# Side-Chain Swaps in an Antibody Fv Against a Phage Tail Protein

The target is a phage tail protein, possibly one domain of it.

Target sequence: MDIDQIIKTAVEPIVPVCVIDVYGGDATDFCVYTYTETPEDFGDDEPRAIRYTVRLHWCFPWKPGVTASPEVKAKKKQLKHALHAAGLTYPTVSSAGDDQWAELVFEAEYIDGDV

Starting Fv, numbered sequentially along each chain: VH: QVQLVQSGAEVKKPGSSVKVSCKASGGDLSRYLTGWVRQAPGQGLEWVGSVLALTEKTNYARKFQGRVTITADKSSNIAYMELTSLRFEDTAVYYCARDISPPSDDYDGISYVVLEVWGQGTTVTVSS VL: QSALTQPPSASGSPGQSVTISCTGTYNDVGGDNDVSWYQQHAGKVPKLMIFEDDYRPSGVPDRFSGSKSGNTASLTVSGLQAEDEADYYCSSYDSSLKEWVFGGGTKLTVL

The two are predicted to dock like this:
Amino acid sequence: MDIDQIIKTAVEPIVPVCVIDVYGGDATDFCVYTYTETPEDFGDDEPRAIRYTVRLHWCFPWKPGVTASPEVKAKKKQLKHALHAAGLTYPTVSSAGDDQWAELVFEAEYIDGDV
Amino acid sequence: QVQLVQSGAEVKKPGSSVKVSCKASGGDLSRYLTGWVRQAPGQGLEWVGSVLALTEKTNYARKFQGRVTITADKSSNIAYMELTSLRFEDTAVYYCARDISPPSDDYDGISYVVLEVWGQGTTVTVSS
Amino acid sequence: QSALTQPPSASGSPGQSVTISCTGTYNDVGGDNDVSWYQQHAGKVPKLMIFEDDYRPSGVPDRFSGSKSGNTASLTVSGLQAEDEADYYCSSYDSSLKEWVFGGGTKLTVL
Repeated sequence: MDIDQIIKTAVEPIVPVCVIDVYGGDATDFCVYTYTETPEDFGDDEPRAIRYTVRLHWCFPWKPGVTASPEVKAKKKQLKHALHAAGLTYPTVSSAGDDQWAELVFEAEYIDGDV
Repeated sequence: QVQLVQSGAEVKKPGSSVKVSCKASGGDLSRYLTGWVRQAPGQGLEWVGSVLALTEKTNYARKFQGRVTITADKSSNIAYMELTSLRFEDTAVYYCARDISPPSDDYDGISYVVLEVWGQGTTVTVSS
Repeated sequence: QSALTQPPSASGSPGQSVTISCTGTYNDVGGDNDVSWYQQHAGKVPKLMIFEDDYRPSGVPDRFSGSKSGNTASLTVSGLQAEDEADYYCSSYDSSLKEWVFGGGTKLTVL
């Protein structure tokens, strides 16, 4: 299992620019993700599963009311559904932007039981 | 896979109280909203209330305000619903259920509920 | 009384489509509040079928679909099968009451 491939495959059809950790390019519509790994379900002193806690940051230009626009609401729904269809828990979403960048943060978990 | 197991059936007299427990196994309850729904015989589903164990924030349906107390014990992974001053009309099956996702930092955790995982139900009979 | 209004019964023959309505107000279905649908077979616990108006969780057959227009949400069961005979409940958040509400339920009969 490759968590990076799972995330990118889910996200790229919706937001083509999707990178780990940091984005330093020129796109005005992009995603950045991070994750942590937590080994779980120990047997014989070795983990039997890994829990990935994923944060996906969707960034786009700020303007008044942009987050409430129909286009943003539709794409937010698409991203939640794509992550969930990829096997993550159903994402929660929060706003984190400023007056230059709008930002929605999607948080979800993936359990890999085939460690 | 998360499972919710509820305490057993109860027979109570009018005016007494009942406390139903809901224990999660195979998953965490503390970060999720736990809802309580009841169903009287031959009737539909009715919202009772909810709790988010992490914050202890509750939401009670107006019909039960003043008679219901919903709590959760983060360390034991158990939620509770207590209903006082029982009436014959409180005879019902009481379900606990867990929300599909943990709330985000920006939400109060009580304004979005999608009940994915359900307990088996606890029959409470109020009879003289 | 902000109960969501559902027809008390609905029916169809095997292979046909049946649509169950859930009518609310601008404080719930007609607002920004998502609609969920639950199926309950006789003597069984409820099961989540649709949420966020039209999203189907994994394990739910694709013959179940949801939609919403104005103050009315709809659950459509296509290719009706005998095992679809159950009670169906809609649910939404009521922004005025600040609580979740259920519809009265619809008994779906497969003829």

All structures and binding outcomes below are computed by a predictive model; none is a laboratory measurement.

## Trial 1: VH serine 101 to proline, VL aspartate 53 to glycine

This trial swaps VH serine 101 to proline, in CDR-H3, and VL aspartate 53 to glycine, in CDR-L2. Together they are predicted to weaken binding, and the parent sequence stays as it is. In the parent, VH Ser101 packs against target Tyr90, while VL Asp53 only grazes target Lys77. The variant has no reliable modelled placement, so its own contacts cannot be read. Glycine removes a negative charge near a lysine, which may contribute, but neither swap is tested alone.

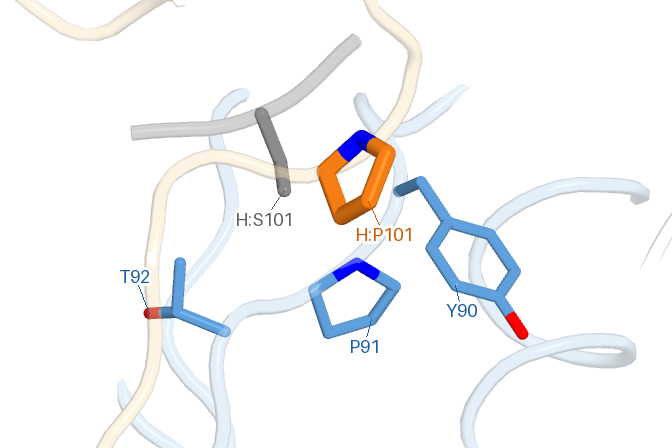
VH serine 101 to proline, with the old side chain in gray, the new one in orange and target Tyr90, Pro91 and Thr92 in blue. Dashes in these pictures mark polar contacts in a single prediction; the text counts only contacts that most of the models share.

## Trial 2: VH serine 101 to aspartate, serine 104 to threonine, tyrosine 107 to alanine

Three CDR-H3 swaps come together: VH serine 101 to aspartate, serine 104 to threonine and tyrosine 107 to alanine. The combination is a poorer predicted binder than the parent sequence, which is retained. Before the swaps, VH Ser101 packs on target Tyr90, the side chain of VH Ser104 hydrogen-bonds to the backbone of target Val93 and packs on Ser94, and VH Tyr107 lightly touches Val93. Afterwards the model offers no dependable pose. Alanine is much smaller than tyrosine and may give up contact, though the three effects cannot be separated.

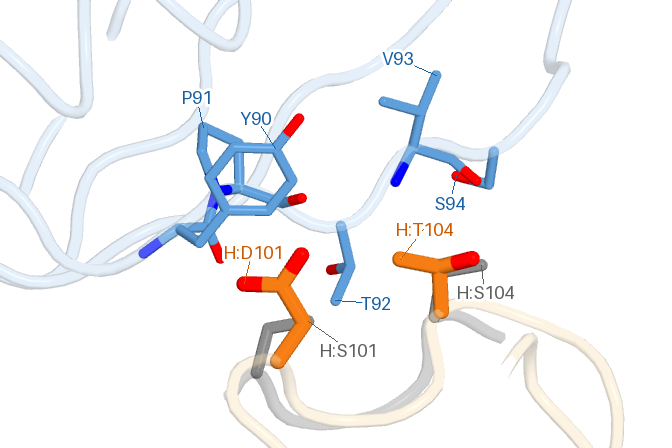
VH serine 104 to threonine and serine 101 to aspartate, laid onto the parent design's pose, with target Tyr90, Pro91, Thr92, Val93 and Ser94.

## Trial 3: VH proline 103 to alanine

Here one CDR-H3 residue changes: VH proline 103 to alanine. Computed binding is about the same, and the swap is not carried forward. Proline 103 makes only slight contact with target Thr92; alanine does likewise and also reaches the edge of Glu107. The whole pose shifts, however. VH Arg31 gains a salt bridge with target Glu107, and the VH Ser101 side chain trades its packing on Tyr90 for a hydrogen bond to that residue's backbone. Lost are the bond from VH Ser104 to the Val93 backbone and the salt bridge between VL Asp32 and target Lys73. These gains and losses may roughly cancel.

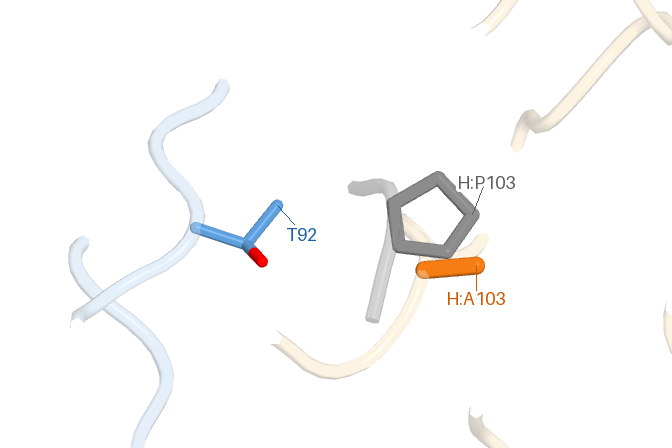
VH proline 103 to alanine, shown with target Thr92.

## Trial 4: VH serine 104 to histidine, VL aspartate 32 to tyrosine, VL aspartate 53 to tryptophan

The swaps are VH serine 104 to histidine in CDR-H3, VL aspartate 32 to tyrosine in CDR-L1 and VL aspartate 53 to tryptophan in CDR-L2. The calculation disfavors the set, so the parent sequence remains. It has VH Ser104 bonded to the backbone of target Val93, VL Asp32 in a salt bridge with target Lys73, and VL Asp53 at the margin of Lys77. No trustworthy pose emerges for the variant. Two acidic side chains facing lysines become uncharged, a plausible cost, but the trial does not isolate it.

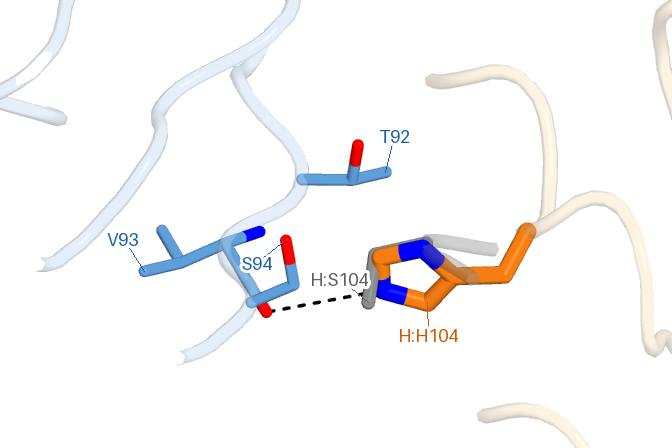
VH serine 104 to histidine, shown with target Thr92, Val93 and Ser94.

## Trial 5: VH serine 104 to asparagine, VL tyrosine 55 to valine

This trial pairs VH serine 104 to asparagine, in CDR-H3, with VL tyrosine 55 to valine, in CDR-L2. Computed binding goes down, and neither swap is kept. Besides the VH Ser104 contacts with target Val93 and Ser94, the parent has VL Tyr55 packing on target His81, His84 and Tyr90 and hydrogen-bonding to His84. The variant's interface is too uncertain to describe. Valine has neither the aromatic ring nor the hydroxyl of tyrosine, which may explain part of the loss.

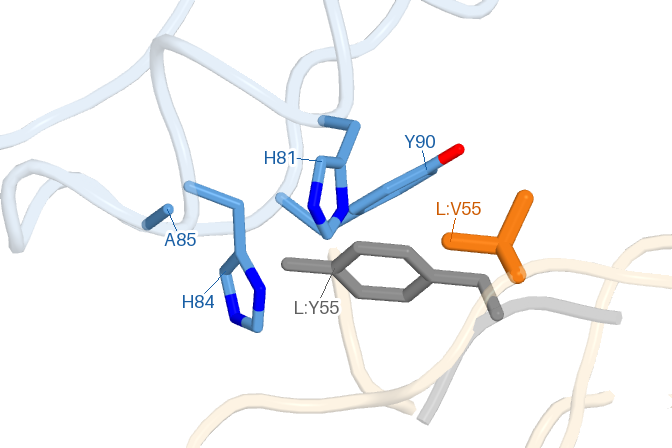
VL tyrosine 55 to valine, shown with target His81, His84, Ala85 and Tyr90.

## Trial 6: VH serine 104 to lysine

A single CDR-H3 swap, VH serine 104 to lysine, is made. It is predicted to be harmful, and serine is retained. That small side chain hydrogen-bonds to the backbone of target Val93 and packs on Ser94; with lysine, the model finds no pose clear enough to show what replaces those contacts. Because this swap stands alone, the predicted loss belongs to position 104. Lysine is far larger than serine and charged, so it may not fit where serine does.

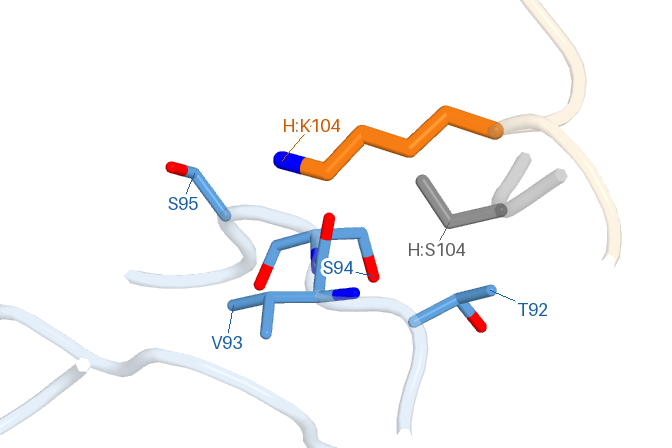
VH serine 104 to lysine, laid onto the parent design's pose, with target Thr92, Val93, Ser94 and Ser95.

## Trial 7: VH isoleucine 100 to glutamine, VH aspartate 106 to glutamate, VL tyrosine 55 to histidine

Two CDR-H3 swaps, VH isoleucine 100 to glutamine and aspartate 106 to glutamate, join VL tyrosine 55 to histidine in CDR-L2. The trio is a poorer predicted binder, and the parent sequence stands. In it, VH Ile100 packs on target Tyr90, the VH Asp106 side chain bonds to the backbone of target Ser95, and VL Tyr55 contacts His81, His84 and Tyr90. The new contacts remain unresolved. Glutamine puts a polar group where a greasy one meets an aromatic ring, one possible cause among three.

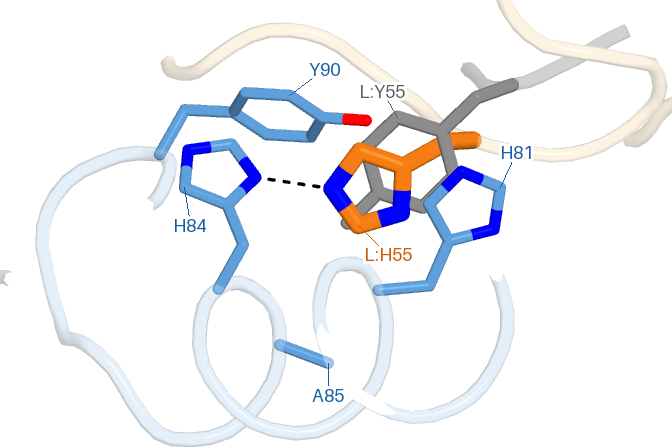
VL tyrosine 55 to histidine, shown with target His81, His84, Ala85 and Tyr90.

## Trial 8: VH proline 102 to tryptophan, VH proline 103 to alanine

Neighboring CDR-H3 prolines change: VH proline 102 to tryptophan and proline 103 to alanine. The pair is predicted to strengthen binding by a large margin and becomes the new parent sequence. Proline 102 only skims target Thr92. Tryptophan 102 packs on target Thr53, Thr89, Glu107, Ala108 and Glu109, and its side chain hydrogen-bonds to Glu109. Its backbone bonds to the backbone of Tyr90 and to Thr92. The pose shifts, so VH Ser104 now bonds to and packs on Glu107, while VH Asp106 sits near that like-charged residue. VH Ser101 loses its packing on Tyr90, and VL Tyr55 its bond to His84. Since alanine 103 alone makes little difference in Trial 3, the large, aromatic tryptophan probably supplies most of the predicted gain.

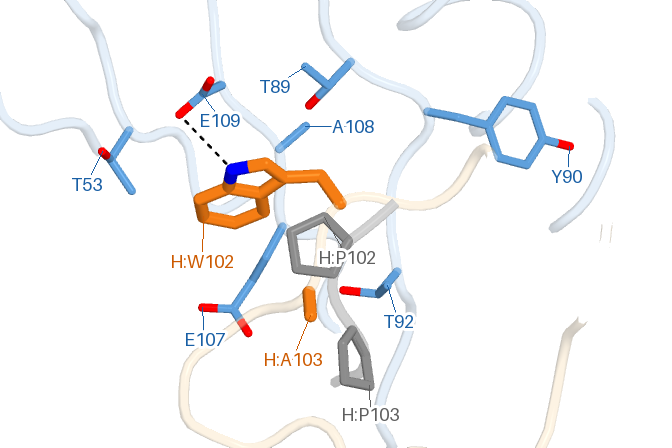
VH proline 102 to tryptophan and proline 103 to alanine, shown with target Thr53, Thr89, Tyr90, Thr92, Glu107, Ala108 and Glu109.

## Trial 9: VH tryptophan 102 to tyrosine, VH aspartate 106 to asparagine, VL tyrosine 55 to phenylalanine

In CDR-H3, VH tryptophan 102 goes to tyrosine and aspartate 106 to asparagine; in CDR-L2, VL tyrosine 55 goes to phenylalanine. Binding is predicted to weaken, so all three are set aside. Tyrosine 102 keeps the backbone bonds to target Tyr90 and Thr92 but loses the side-chain bond to Glu109 and the packing on Thr53 and Thr89. Asparagine 106 gains a hydrogen bond to Glu107 in place of a like-charge approach, and residue 55 still packs on His81. The smaller ring at 102 may cost more than asparagine returns.

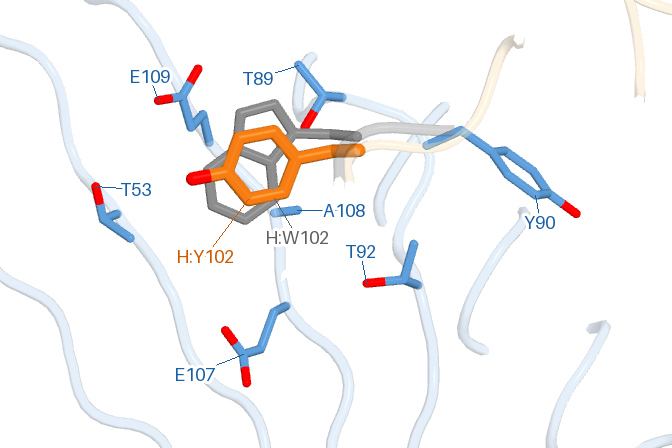
VH tryptophan 102 to tyrosine, shown with target Thr53, Thr89, Tyr90, Thr92, Glu107, Ala108 and Glu109.

## Trial 10: VL aspartate 28 to asparagine

This trial swaps VL aspartate 28, in CDR-L1, to asparagine. It is predicted to be harmless, with binding about the same, and the parent sequence keeps aspartate. Neither side chain makes a steady contact with the target. The swap removes a negative charge, but at a position this detached the change probably matters little.

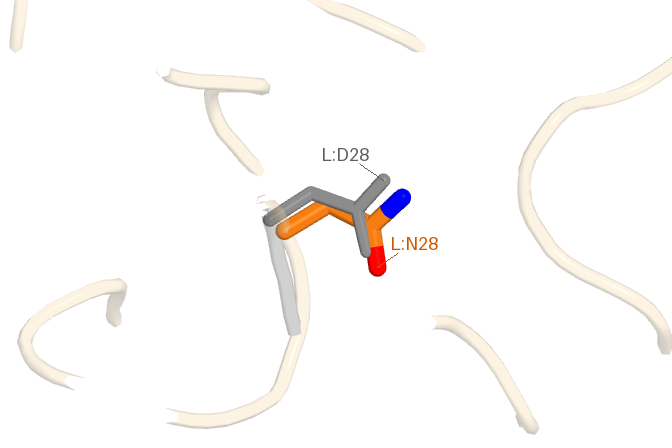
VL aspartate 28 to asparagine, where no target residue is close enough to be drawn.

## Trial 11: VH isoleucine 100 to leucine

The swap is VH isoleucine 100 to leucine, in CDR-H3. It is favored by the calculation, and leucine 100 enters the parent sequence. Both side chains pack on target Tyr90, and the one listed change elsewhere is a loss: VL Glu52 no longer packs on that tyrosine. The two residues match in size and greasiness and differ in where they branch. The contacts do not explain the predicted improvement.

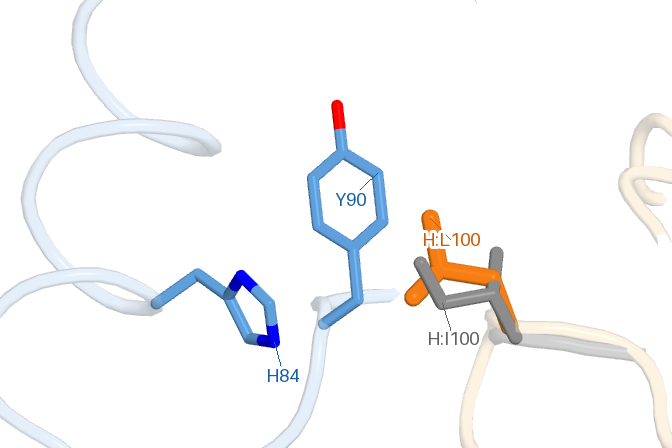
VH isoleucine 100 to leucine, shown with target His84 and Tyr90.

## Trial 12: VL phenylalanine 51 to leucine

VL phenylalanine 51, a framework residue beside CDR-L2, goes to leucine. The result is a poorer predicted binder, and phenylalanine stays. Leucine still packs on target Tyr90, and the variant even gains packing there from VL Glu52 and a salt bridge between VL Asp53 and target Lys77. Those additions do not rescue it. Leucine lacks an aromatic ring, which may make it a weaker partner for Tyr90 at this position.

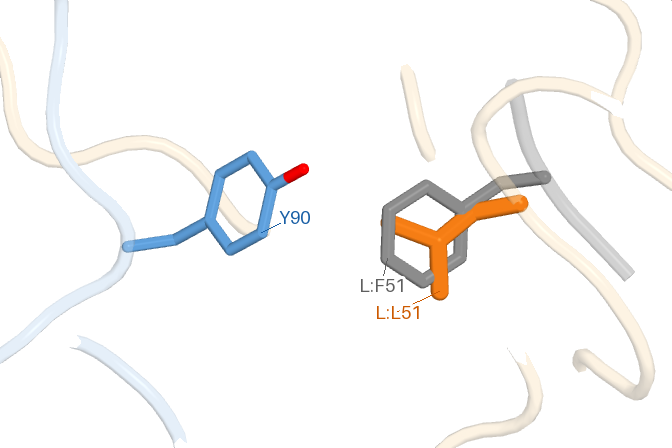
VL phenylalanine 51 to leucine, shown with target Tyr90.

## Trial 13: VH tryptophan 102 to tyrosine, VH aspartate 106 to valine, VL tyrosine 55 to serine

Two swaps fall in CDR-H3, VH tryptophan 102 to tyrosine and aspartate 106 to valine, and one in CDR-L2, VL tyrosine 55 to serine. Computed binding goes down, and the parent sequence is unchanged. Tyrosine 102 retains its packing on target Thr89, Glu107, Ala108 and Glu109 and its backbone bonds, but not the side-chain bond to Glu109. Valine 106 lies at the fringe of Glu107, and serine 55 exchanges packing on His81 for a hydrogen bond. Nearby, VL Asp54 gains a salt bridge with target Lys77 as VL Asp34 loses one. The missing Glu109 bond is a plausible contributor, not an isolated cause.

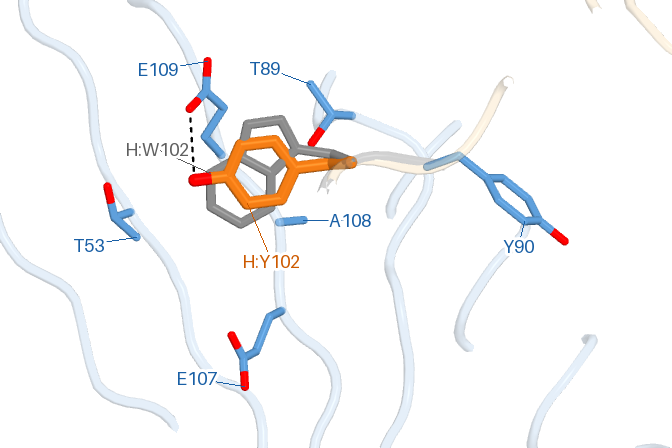
VH tryptophan 102 to tyrosine, shown with target Thr53, Thr89, Tyr90, Glu107, Ala108 and Glu109.

## Trial 14: VL tyrosine 55 to phenylalanine

VL tyrosine 55, in CDR-L2, is swapped to phenylalanine on its own. Predicted binding hardly moves, and tyrosine is kept for now. Either residue packs on target His81. The hydroxyl that phenylalanine lacks makes no hydrogen bond to the target in this parent, which probably explains why losing it costs little.

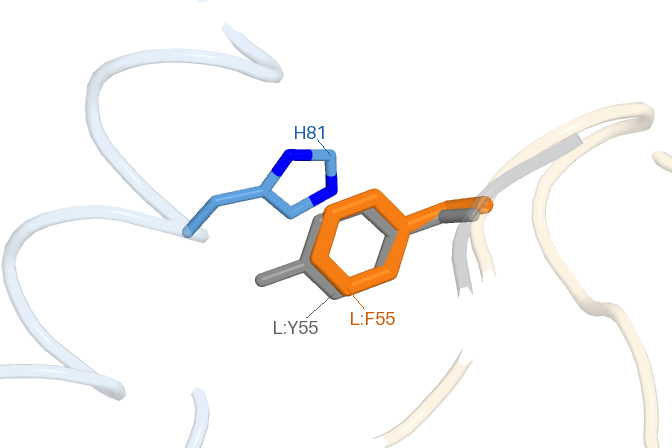
VL tyrosine 55 to phenylalanine, shown with target His81.

## Trial 15: VH tryptophan 102 to phenylalanine

This trial makes one CDR-H3 swap, VH tryptophan 102 to phenylalanine. It is predicted to weaken binding severely, and tryptophan stays. Phenylalanine still packs on target Glu107, Ala108 and Glu109, and its backbone still bonds to Thr92. Gone are the side-chain bond to Glu109 and the backbone bond to Tyr90. VH Tyr32 gains a hydrogen bond to Glu109, but the salt bridges from VL Asp32 to target Lys73 and from VL Asp34 to Lys77 disappear. Phenylalanine is smaller and has no polar group to offer Glu109, a likely part of the loss.

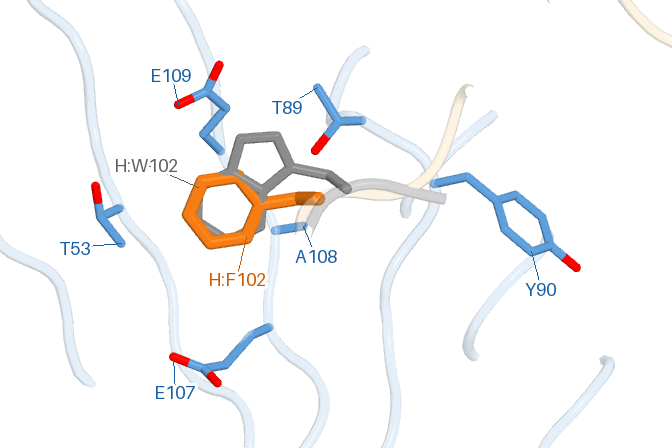
VH tryptophan 102 to phenylalanine, shown with target Thr53, Thr89, Tyr90, Glu107, Ala108 and Glu109.

## Trial 16: VH tyrosine 112 to aspartate, VL aspartate 28 to asparagine, VL tyrosine 55 to phenylalanine

The swaps are VH tyrosine 112 to aspartate in CDR-H3, VL aspartate 28 to asparagine in CDR-L1 and VL tyrosine 55 to phenylalanine in CDR-L2. The set is a better predicted binder, and all three join the parent sequence. Yet the contacts barely change: positions 112 and 28 have no steady target contact before or after, and residue 55 packs on target His81 throughout. Both VL swaps are roughly neutral alone, which points toward aspartate 112, but that swap is never isolated and the contacts give no reason for the gain.

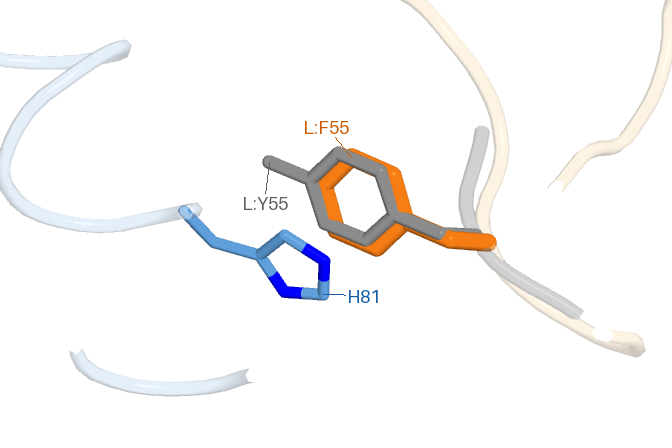
VL tyrosine 55 to phenylalanine, shown with target His81.

## Trial 17: VH tyrosine 32 to serine, VH leucine 100 to phenylalanine, VH tyrosine 107 to histidine

VH tyrosine 32 goes to serine in CDR-H1, while leucine 100 goes to phenylalanine and tyrosine 107 to histidine in CDR-H3. The calculation strongly disfavors the combination, and none of it is adopted. In the parent, VH Leu100 packs on target Tyr90, VH Tyr107 packs on Thr92, and VH Tyr32 brushes Thr89. The variant yields no confident arrangement to compare. Phenylalanine is bulkier than leucine and may crowd Tyr90, but the blame cannot be divided among the three.

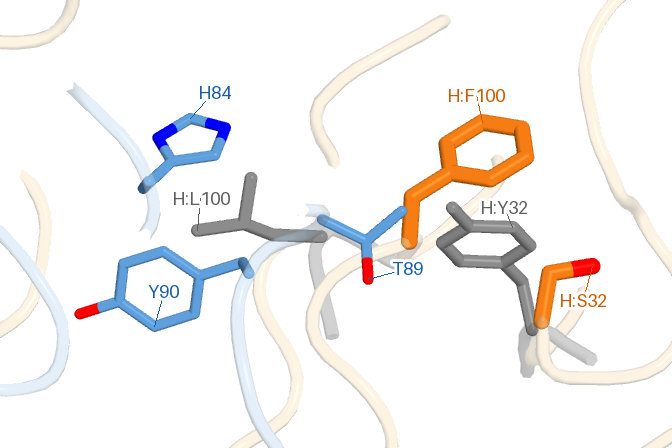
VH leucine 100 to phenylalanine and tyrosine 32 to serine, laid onto the parent design's pose, with target His84, Thr89 and Tyr90.

## Overall best design

The overall best is the parent sequence from Trial 16, predicted to bind far better than the starting Fv, with moderate confidence in its interface. It carries VH leucine 100, tryptophan 102, alanine 103 and aspartate 112, and VL asparagine 28 and phenylalanine 55.

Final Fv: VH: QVQLVQSGAEVKKPGSSVKVSCKASGGDLSRYLTGWVRQAPGQGLEWVGSVLALTEKTNYARKFQGRVTITADKSSNIAYMELTSLRFEDTAVYYCARDLSWASDDYDGISDVVLEVWGQGTTVTVSS VL: QSALTQPPSASGSPGQSVTISCTGTYNNVGGDNDVSWYQQHAGKVPKLMIFEDDFRPSGVPDRFSGSKSGNTASLTVSGLQAEDEADYYCSSYDSSLKEWVFGGGTKLTVL

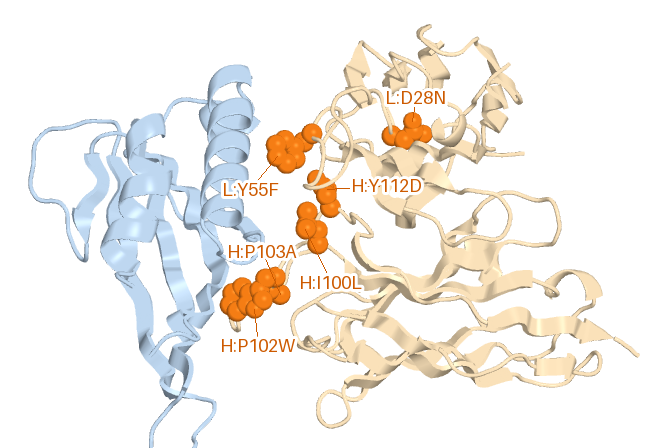
The whole final complex, with the target in pale blue, the binder in pale orange and the side chains that differ from the start as orange spheres.

## What this target wants from a binder

The predictions favor a CDR-H3 centered on tryptophan at VH 102, a large aromatic side chain that packs along target Glu107, Ala108 and Glu109 and also hydrogen-bonds to Glu109. Phenylalanine alone is much poorer there, and tyrosine is poorer in both combinations that include it.

Target Tyr90 favors greasy neighbors: leucine at VH 100, slightly different in shape from isoleucine, and phenylalanine rather than leucine at VL 51. Glutamine and phenylalanine at VH 100 appear only in losing combinations, so the case against them is weaker.

VH 104 favors small, polar serine. Lysine fails alone in the original pose, and threonine, histidine and asparagine fail there in company. At VL 55, a flat aromatic ring against target His81 suffices, with or without a hydroxyl; valine, histidine and serine occur only in poorer mixed sets.

Target Lys73, Lys77 and Lys80 form a basic helical patch that suits acids. VL Asp32, Asp34 and Glu52 pair with it in the final model, and keeping them is sensible, although Asp34 and Glu52 are never varied and Asp32 is changed only alongside other swaps. VH Asp106 remains an open question: it sits near like-charged Glu107, yet every replacement tried comes in a losing combination. The predicted benefit of VH aspartate 112 is likewise unexplained and best treated as provisional.